# Designing a nanobody against a LysR-type helix-turn-helix protein

The target was an HTH lysR-type domain-containing protein from Gammaproteobacteria.

Target sequence: MIDELRSMAIFAETIKQGSFRAAAKELKLSPSVVSYQVTQLEKSVGTALIYRSTRKLSLTSEGGVLYQYALNMLQAAQQGLNQVALETKS

Starting nanobody, numbered sequentially along the chain: QVQLQESGGGLVQAGGSLRLSCAASGSIDDIYLWGWYRQAPGKEREFVAAIVKKDMTTYADSVKGRFTISRDNAKNTVYLQMNSLKPEDTAVYYCAVVLDDSRYQMYWGQGTQVTVSS

Modelled complex:
Amino acid sequence: MIDELRSMAIFAETIKQGSFRAAAKELKLSPSVVSYQVTQLEKSVGTALIYRSTRKLSLTSEGGVLYQYALNMLQAAQQGLNQVALETKS
Amino acid sequence: QVQLQESGGGLVQAGGSLRLSCAASGSIDDIYLWGWYRQAPGKEREFVAAIVKKDMTTYADSVKGRFTISRDNAKNTVYLQMNSLKPEDTAVYYCAVVLDDSRYQMYWGQGTQVTVSS
């Protein structure tokens, strides 16, 4: 589960940026690490999440579903961190 | 705040076509994902199609070749052209938007019913 959480976050950033290279730049990782993490996530869920056969990334149907949950996960994490920060400042 | 209004749903015979529209308003300076999900009675919401980062289109396998997503930036509207409709396409169709910001917020429309009779 810990590894999947990190991979889901990297997957979401990859979709946001539209390429492994752009996501790697934003995350301060190498493009090979980003690609590896997305591949490991695909192995963990047992299906492809993106199509890699072109210059542009495309979501699979399963990727579109997972992307929704990855955003929910990141939103919940960010909201939780923000809430704690507000309470410590009050 | 982003507000989304779907339109274009209705009843259609199998093999027919519909075009859904989703107009966005509010704080929509930069949309990086704009797409459609659907939910049939008793089923989980599923992905249909999206445009990501201006021009990356992607489709669920079940709709490839039958559905086409397009975007009109001047009207802040995304369209879903649905051809060769099947009874299995019957669902409430939801427009969804993700903004290019740090919030990770997915904004949803209220949905429009599509019913495909056999």
């Amino acid at each position: 589960m810990i590894d999947e959480l990190r991979s889901m976050a990297i997957f979401a950033e990859t979709i946001k940026q539209g390429s492994f290279r752009a996501a790697a730049k934003e995350l301060k990782l190498s493009p090979s690490v980003v690609s590896y993490q997305v591949t490991q996530l695909e192995k963990s869920v047992g299906t492809a999440l993106i199509y890699r056969s072109t210059r542009k990334l495309s979501l699979t149907s399963e990727g579109g579903v997972l992307y929704q949950y990855a955003l929910n996960m990141l939103q919940a994490a960010q909201q939780g961190l923000n809430q704690v920060a507000l309470e410590t400042k009050s | 705040q982003v507000q989304l209004q779907e339109s274009g749903g209705g009843l259609v015979q199998a093999g027919g076509s519909l075009r859904l529209s989703c107009a966005a308003s509010g704080s929509i300076d930069d949309i990086y994902l704009w797409g459609w999900y659907r939910q049939a009675p008793g089923k989980e919401r599923e992905f249909v199609a999206a445009i990501v980062k201006k021009d990356m289109t992607t489709y669920a396998d079940s709709v490839k070749g039958r559905f086409t997503i397009s975007r009109d930036n001047a009207k802040n509207t995304v369209y879903l052209q649905m051809n060769s409709l099947k009874p299995e396409d019957t669902a409430v169709y939801y427009c969804a938007v993700v903004l290019d910001d740090s919030r990770y917020q997915m904004y949803w429309g209220q949905g429009t019913q599509v019913t495909v009779s056999s």

All structures here were computed, so every effect on binding is a prediction rather than a measurement.

## 1. Y32F

In the binder's CDR1, Y32 lay against target K16 and hydrogen-bonded to target Y67. Replacing it with phenylalanine was predicted to be harmful, and the variant could not be placed reliably on the target. Phenylalanine keeps the ring but lacks the hydroxyl, suggesting that this polar group helped anchor the loop.

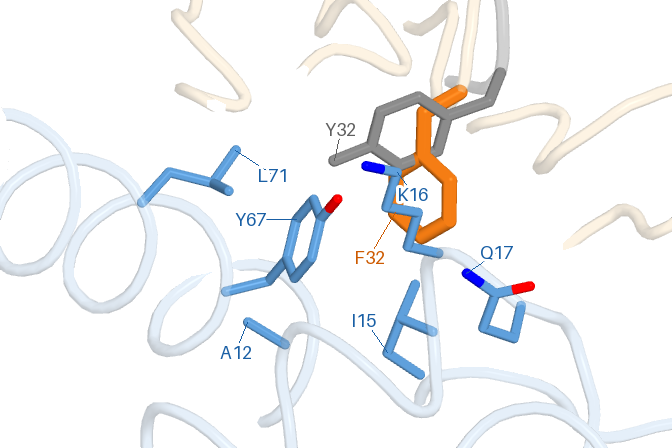
Y32F overlaid on the parent's pose near target K16, Y67 and L71, with the old side chain gray, the new one orange and target residues blue. These views use one predicted model apiece and draw its polar contacts as dashes; some don't hold up in repeat predictions, and the text doesn't count them.

## 2. V52I/V98L

Binder V52 in CDR2 touched target I15, and V98 in CDR3 touched target L71. Enlarging both gave a poorer predicted binder with no dependable pose. The added bulk may have crowded a hydrophobic contact, though the pair did not reveal which.

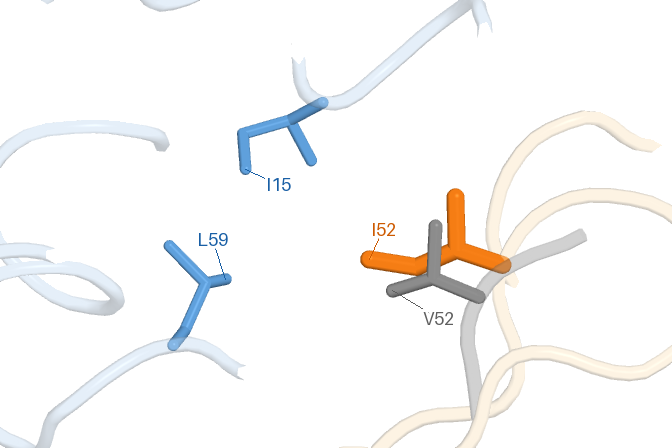
V52I beside target I15 and L59.

## 3. Y32F/D100S

This variant altered both binder residues that met target K16: Y32, which leaned on it, and CDR3's D100, which formed a salt bridge with it. The combination was predicted to be harmful, and its placement was uncertain. Serine cannot pair charges with lysine, but Y32F alone had already been enough to unsettle the model.

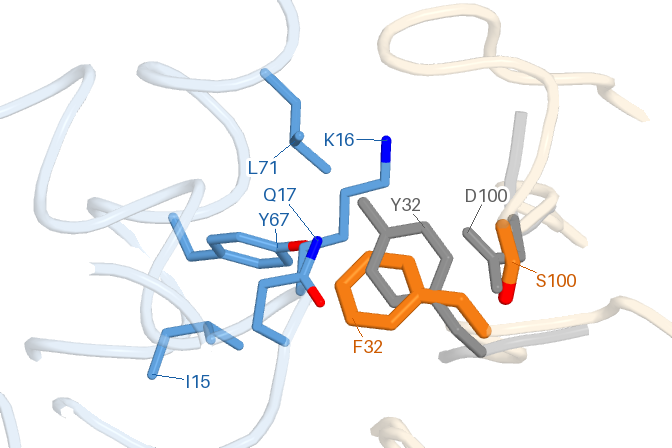
Y32F/D100S near target K16, Y67 and L71.

## 4. V52I/T58N

In CDR2, binder V52 touched target I15, while T58 rested on target S58 and L59 and hydrogen-bonded to the L59 backbone. The double mutant was a poorer predicted binder, without a trustworthy pose. Asparagine lacks threonine's methyl group and may suit the leucine less well, but neither mutation was isolated here.

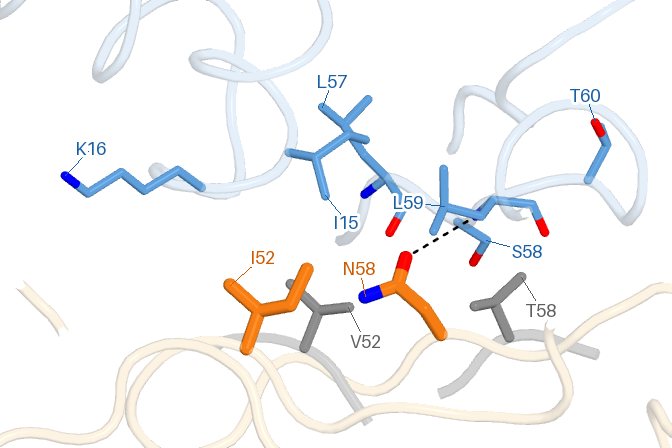
V52I/T58N near target I15, S58 and L59.

## 5. Y32W

Tryptophan replaced the binder tyrosine that contacted target K16 and Y67. This was predicted to be harmful, and no convincing pose emerged. Tryptophan is bulkier and holds its hydrogen-bond donor elsewhere, so, together with Y32F, the result suggested that an aromatic ring alone was insufficient.

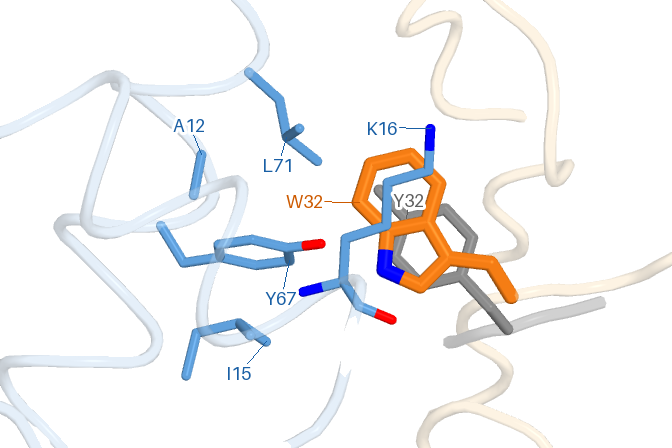
Y32W among target K16, Y67 and L71.

## 6. Y32F/V98S

Y32F was combined with serine at binder position 98, where valine had touched target L71. The variant was a poorer predicted binder and had no reliable placement. A small polar side chain should cover leucine less well, but any such cost could not be separated from that of Y32F.

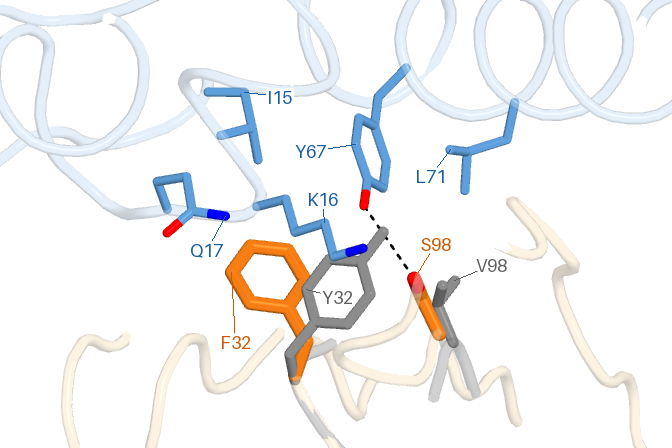
Y32F/V98S near target K16, Y67 and L71.

## 7. K53R

Binder K53 in CDR2 lay against target Q17 and hydrogen-bonded to its backbone. Arginine here was predicted to be helpful, and the variant became the parent.

R53 made the equivalent contacts with target K16 instead, and the pose shifted. Binder framework residues Y37 and F47 left target G64, with Y37 now hydrogen-bonding to target Q68 and F47 resting against it. Binder M56 reached target L59, while T58 left target S58. The gain may have come from this reseating as much as from arginine itself.

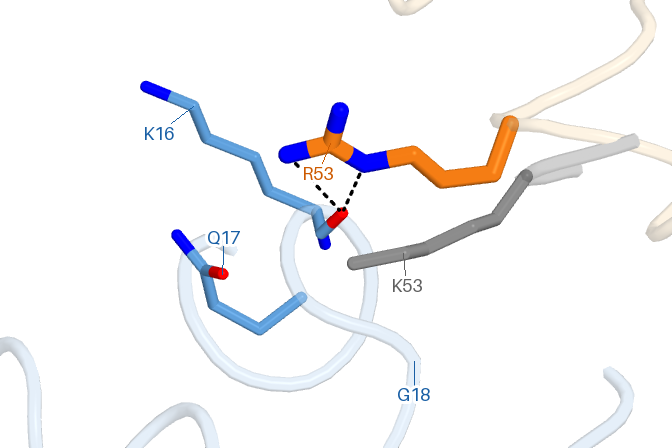
K53R beside target K16, Q17 and G18.

## 8. L33I/V52I

Binder L33 in CDR1 touched target Y67, and V52 touched target I15. Placing isoleucine at both gave a poorer predicted binder. I33 added a contact with target L71 and I52 one with target Y67, so the contacts did not explain the decline. Touching more residues need not mean fitting better.

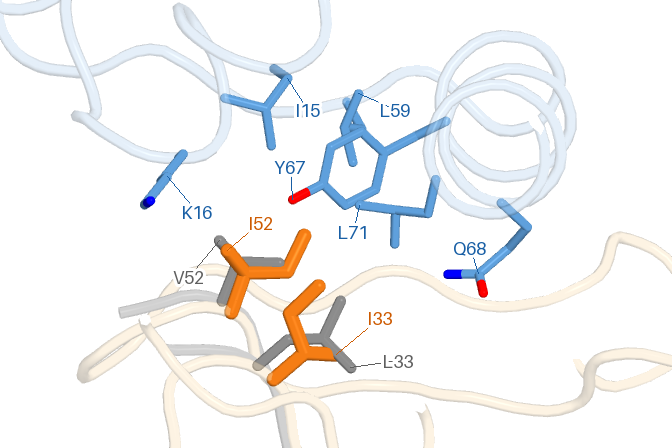
L33I/V52I near target I15, Y67 and L71.

## 9. D55G/M56I

In CDR2, binder D55 formed a salt bridge with target K56, and binder M56 spread across target I15, L57, S58 and L59. The variant was a better predicted binder and became the parent.

G55 made no stable contact, while I56 kept target I15, L57 and L59. Binder V52 gained target K16, and K54 gained target Q17 and G18. The binder's L33 left target Y67, and its R53 and Q105 lost hydrogen bonds to target K16 and Q79. Glycine's flexibility may have let the loop resettle, or isoleucine may have suited the hydrophobic patch. Either way, the salt bridge was dispensable.

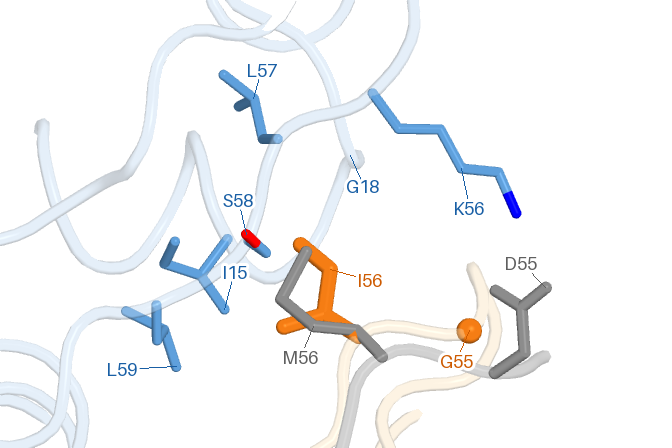
D55G/M56I near target I15, K56, L57 and L59.

## 10. R53S/M106W

By now binder R53 had no consistent target contact, and M106 in CDR3 only grazed target Q68 and Q75. Mutating both was predicted to be helpful, and this variant took over as parent.

S53 touched target K16 and hydrogen-bonded to its backbone, while W106 lay against target N72 and hydrogen-bonded to it. Binder Y32 gained a hydrogen bond to target E13, another through its own backbone to target Y67, and contact with target L71. Binder V52 left target K16. A short hydroxyl side chain and a broad ring with an NH donor plausibly suited these polar sites, but the credit could not be divided.

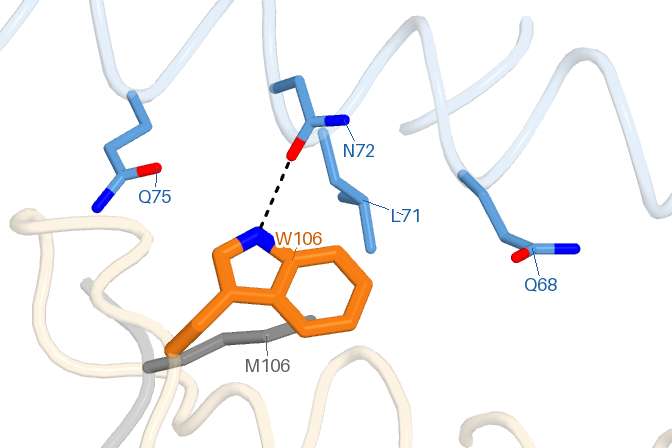
M106W beside target Q68, L71, N72 and Q75.

## 11. V52I

In this parent, binder V52 touched target I15 and Y67. Isoleucine alone was predicted to be harmless but offered no gain, so valine stayed. I52 kept the same partners, suggesting room for an extra carbon. The earlier declines involving V52I may have reflected the accompanying mutations or the different parents.

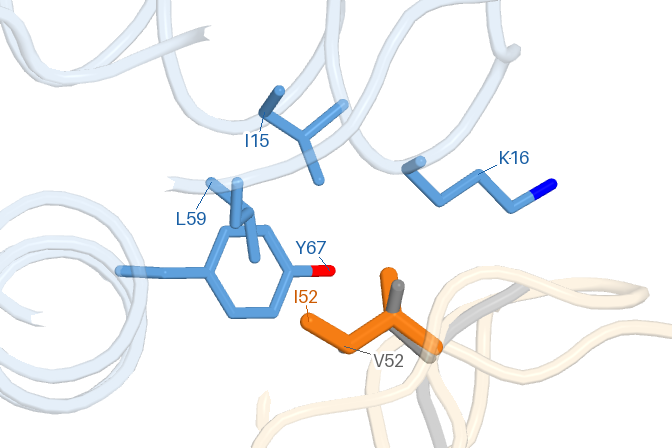
V52I near target I15 and Y67.

## 12. T58N/D100S

Binder T58 rested on target L59 and G64, and D100 lay against target K16 in a salt bridge. Changing both produced a poorer predicted binder. N58 kept only L59, and S100 scarcely reached K16. Binder Y37 also lost its packing against target Q68, as did V98 against target L71. Losing the charge pair was a plausible cause, though T58N may have contributed.

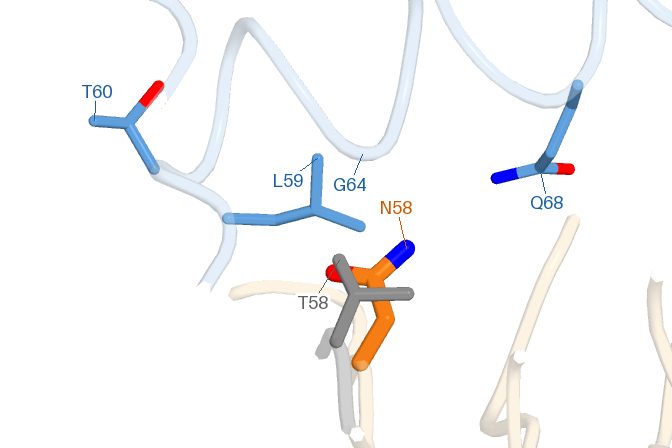
T58N near target L59, T60 and G64.

## 13. L33Q/W106Y

Binder L33 covered target Y67 and L71, while W106 contacted and hydrogen-bonded to target N72. These mutations together were predicted to be harmful.

Q33 traded its hydrophobic contacts for a hydrogen bond to target Y67, and Y106 only brushed the helix around target N72. Binder Y32 lost its hydrogen bonds to target E13 and Y67, and Y37 its packing against target Q68. New contacts, from binder V52 to target K16 and from the binder Y104 backbone to target Q75, apparently did not compensate.

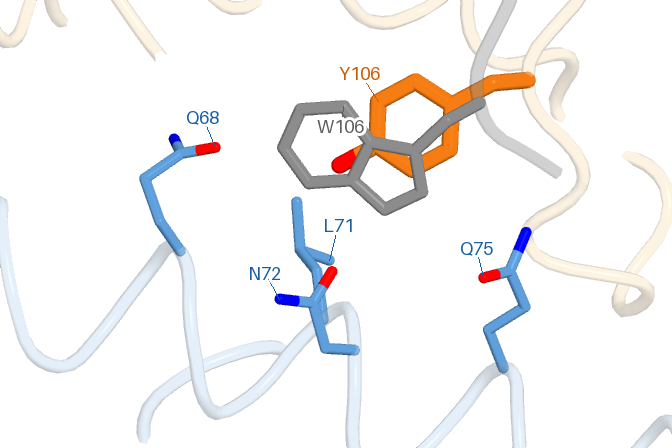
W106Y beside target Q68, L71, N72 and Q75.

## 14. L33E/R103G

Binder L33 sat against target Y67 and L71, whereas R103 in CDR3 made only glancing contact with target Q75 and Q78. The variant was a much poorer predicted binder, and its pose was unresolved. Burying a carboxylate against a hydrophobic surface is costly, although glycine could also have loosened CDR3.

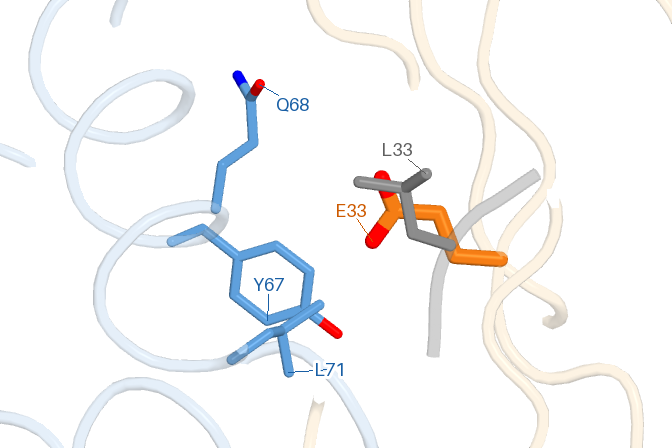
L33E overlaid on the parent's pose near target Y67, Q68 and L71.

## 15. V98L

Binder V98, which touched target L71, was lengthened to leucine. This small change was predicted to be very harmful. L98 still touched L71, but binder W106 lost its packing against target N72, and Y37 against target Q68. Binder W106 and the Y104 backbone gained hydrogen bonds to target Q75. The larger side chain probably displaced its neighbors along the helix.

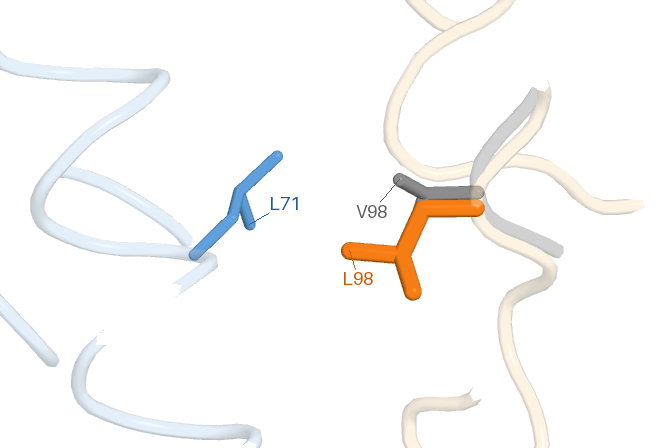
V98L against target L71.

## 16. I56M/Y104F

Binder I56 contacted target I15, L57 and L59, and Y104 in CDR3 lay along target L74, Q75 and Q78. The pair was predicted to be harmless, with no advantage, so the parent was retained. M56 added target S58, while F104 lost target Q78. Unless opposing effects cancelled, both sites tolerated similar side chains, hinting that D55G had mattered in variant 9.

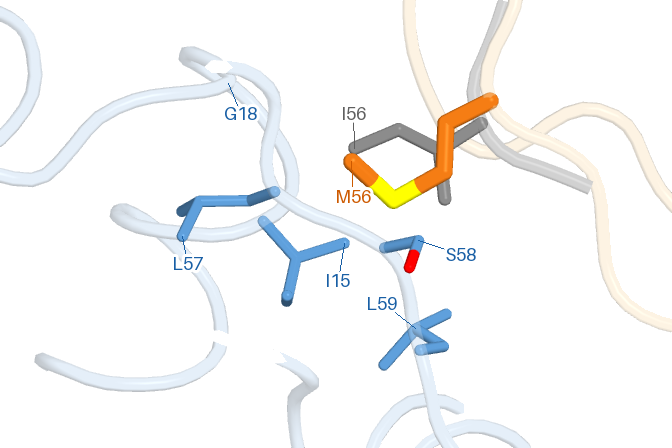
I56M near target I15, L57, S58 and L59.

## 17. Y32A/L33E

Binder Y32 hydrogen-bonded to target E13 and Y67 and touched target K16 and L71, while L33 covered Y67 and L71. Replacing both gave a far poorer predicted binder that could not be positioned with confidence. Removing the ring and adding a charge probably disrupted the same patch, though their separate costs were unknown.

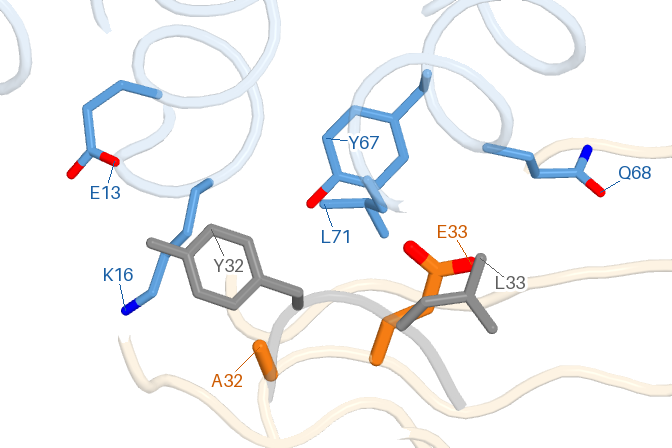
Y32A/L33E overlaid on the parent's pose near target E13, K16, Y67 and L71.

## 18. V98L/D100S

Binder V98 touched target L71, and D100 was salt-bridged to target K16. Mutating both was predicted to be very harmful. L98 kept L71, but S100 hardly met K16. Binder W106 gave up target N72 for a hydrogen bond to target Q75, and Y37 lost its packing against target Q68. This resembled V98L alone, so the contribution of D100S remained unclear.

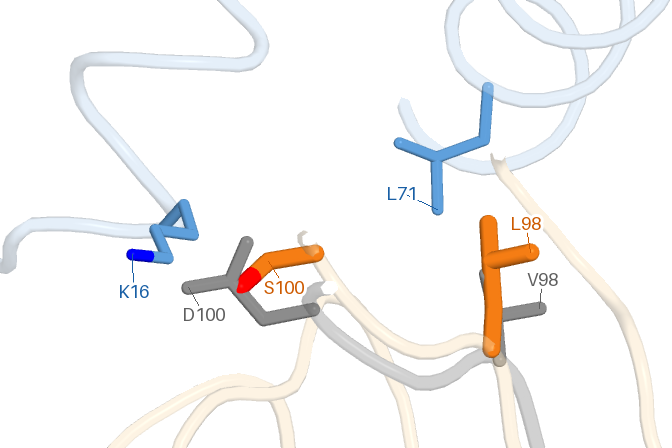
V98L/D100S beside target K16 and L71.

## What this target wants from a binder

Variant 10 was the best overall, carrying K53S, D55G, M56I and M106W relative to the start. It was a far better predicted binder than the starting nanobody, although confidence in its modeled interface was only moderate.

Final sequence: QVQLQESGGGLVQAGGSLRLSCAASGSIDDIYLWGWYRQAPGKEREFVAAIVSKGITTYADSVKGRFTISRDNAKNTVYLQMNSLKPEDTAVYYCAVVLDDSRYQWYWGQGTQVTVSS

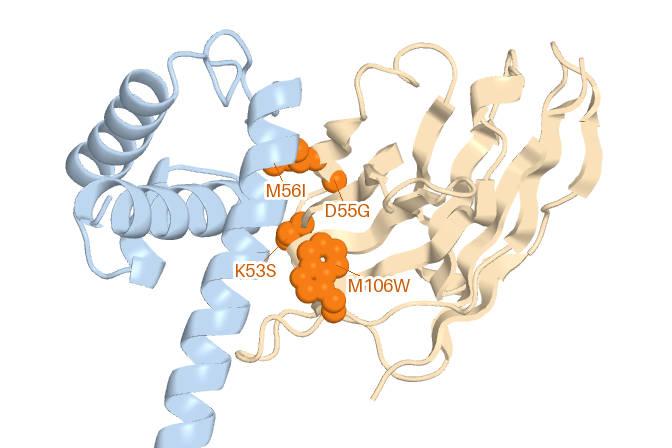
The final complex, with the target pale blue, the binder pale orange and side chains that differ from the start as orange spheres.

The predictions favored close hydrophobic cover of target Y67 and L71, using binder Y32, L33 and a compact valine at 98. Target I15, L57 and L59 formed another nonpolar patch, met by aliphatic side chains at binder 52 and 56, with some latitude at both, and by T58.

Around these patches, the favored design placed binder S53 at the target K16 backbone, D100 at its positive charge, Y37 at target Q68 and W106 at target N72. It had glycine at binder 55 and an aromatic ring at 104 along target L74 and Q75. Many of these preferences rested on paired mutations or modeled contacts alone.

The clearest things to avoid, according to the predictions, were phenylalanine or tryptophan at binder 32 and leucine at 98. Variants with a polar or charged residue at binder 33, asparagine at 58 or serine at 100 were also disfavored, though always alongside another mutation.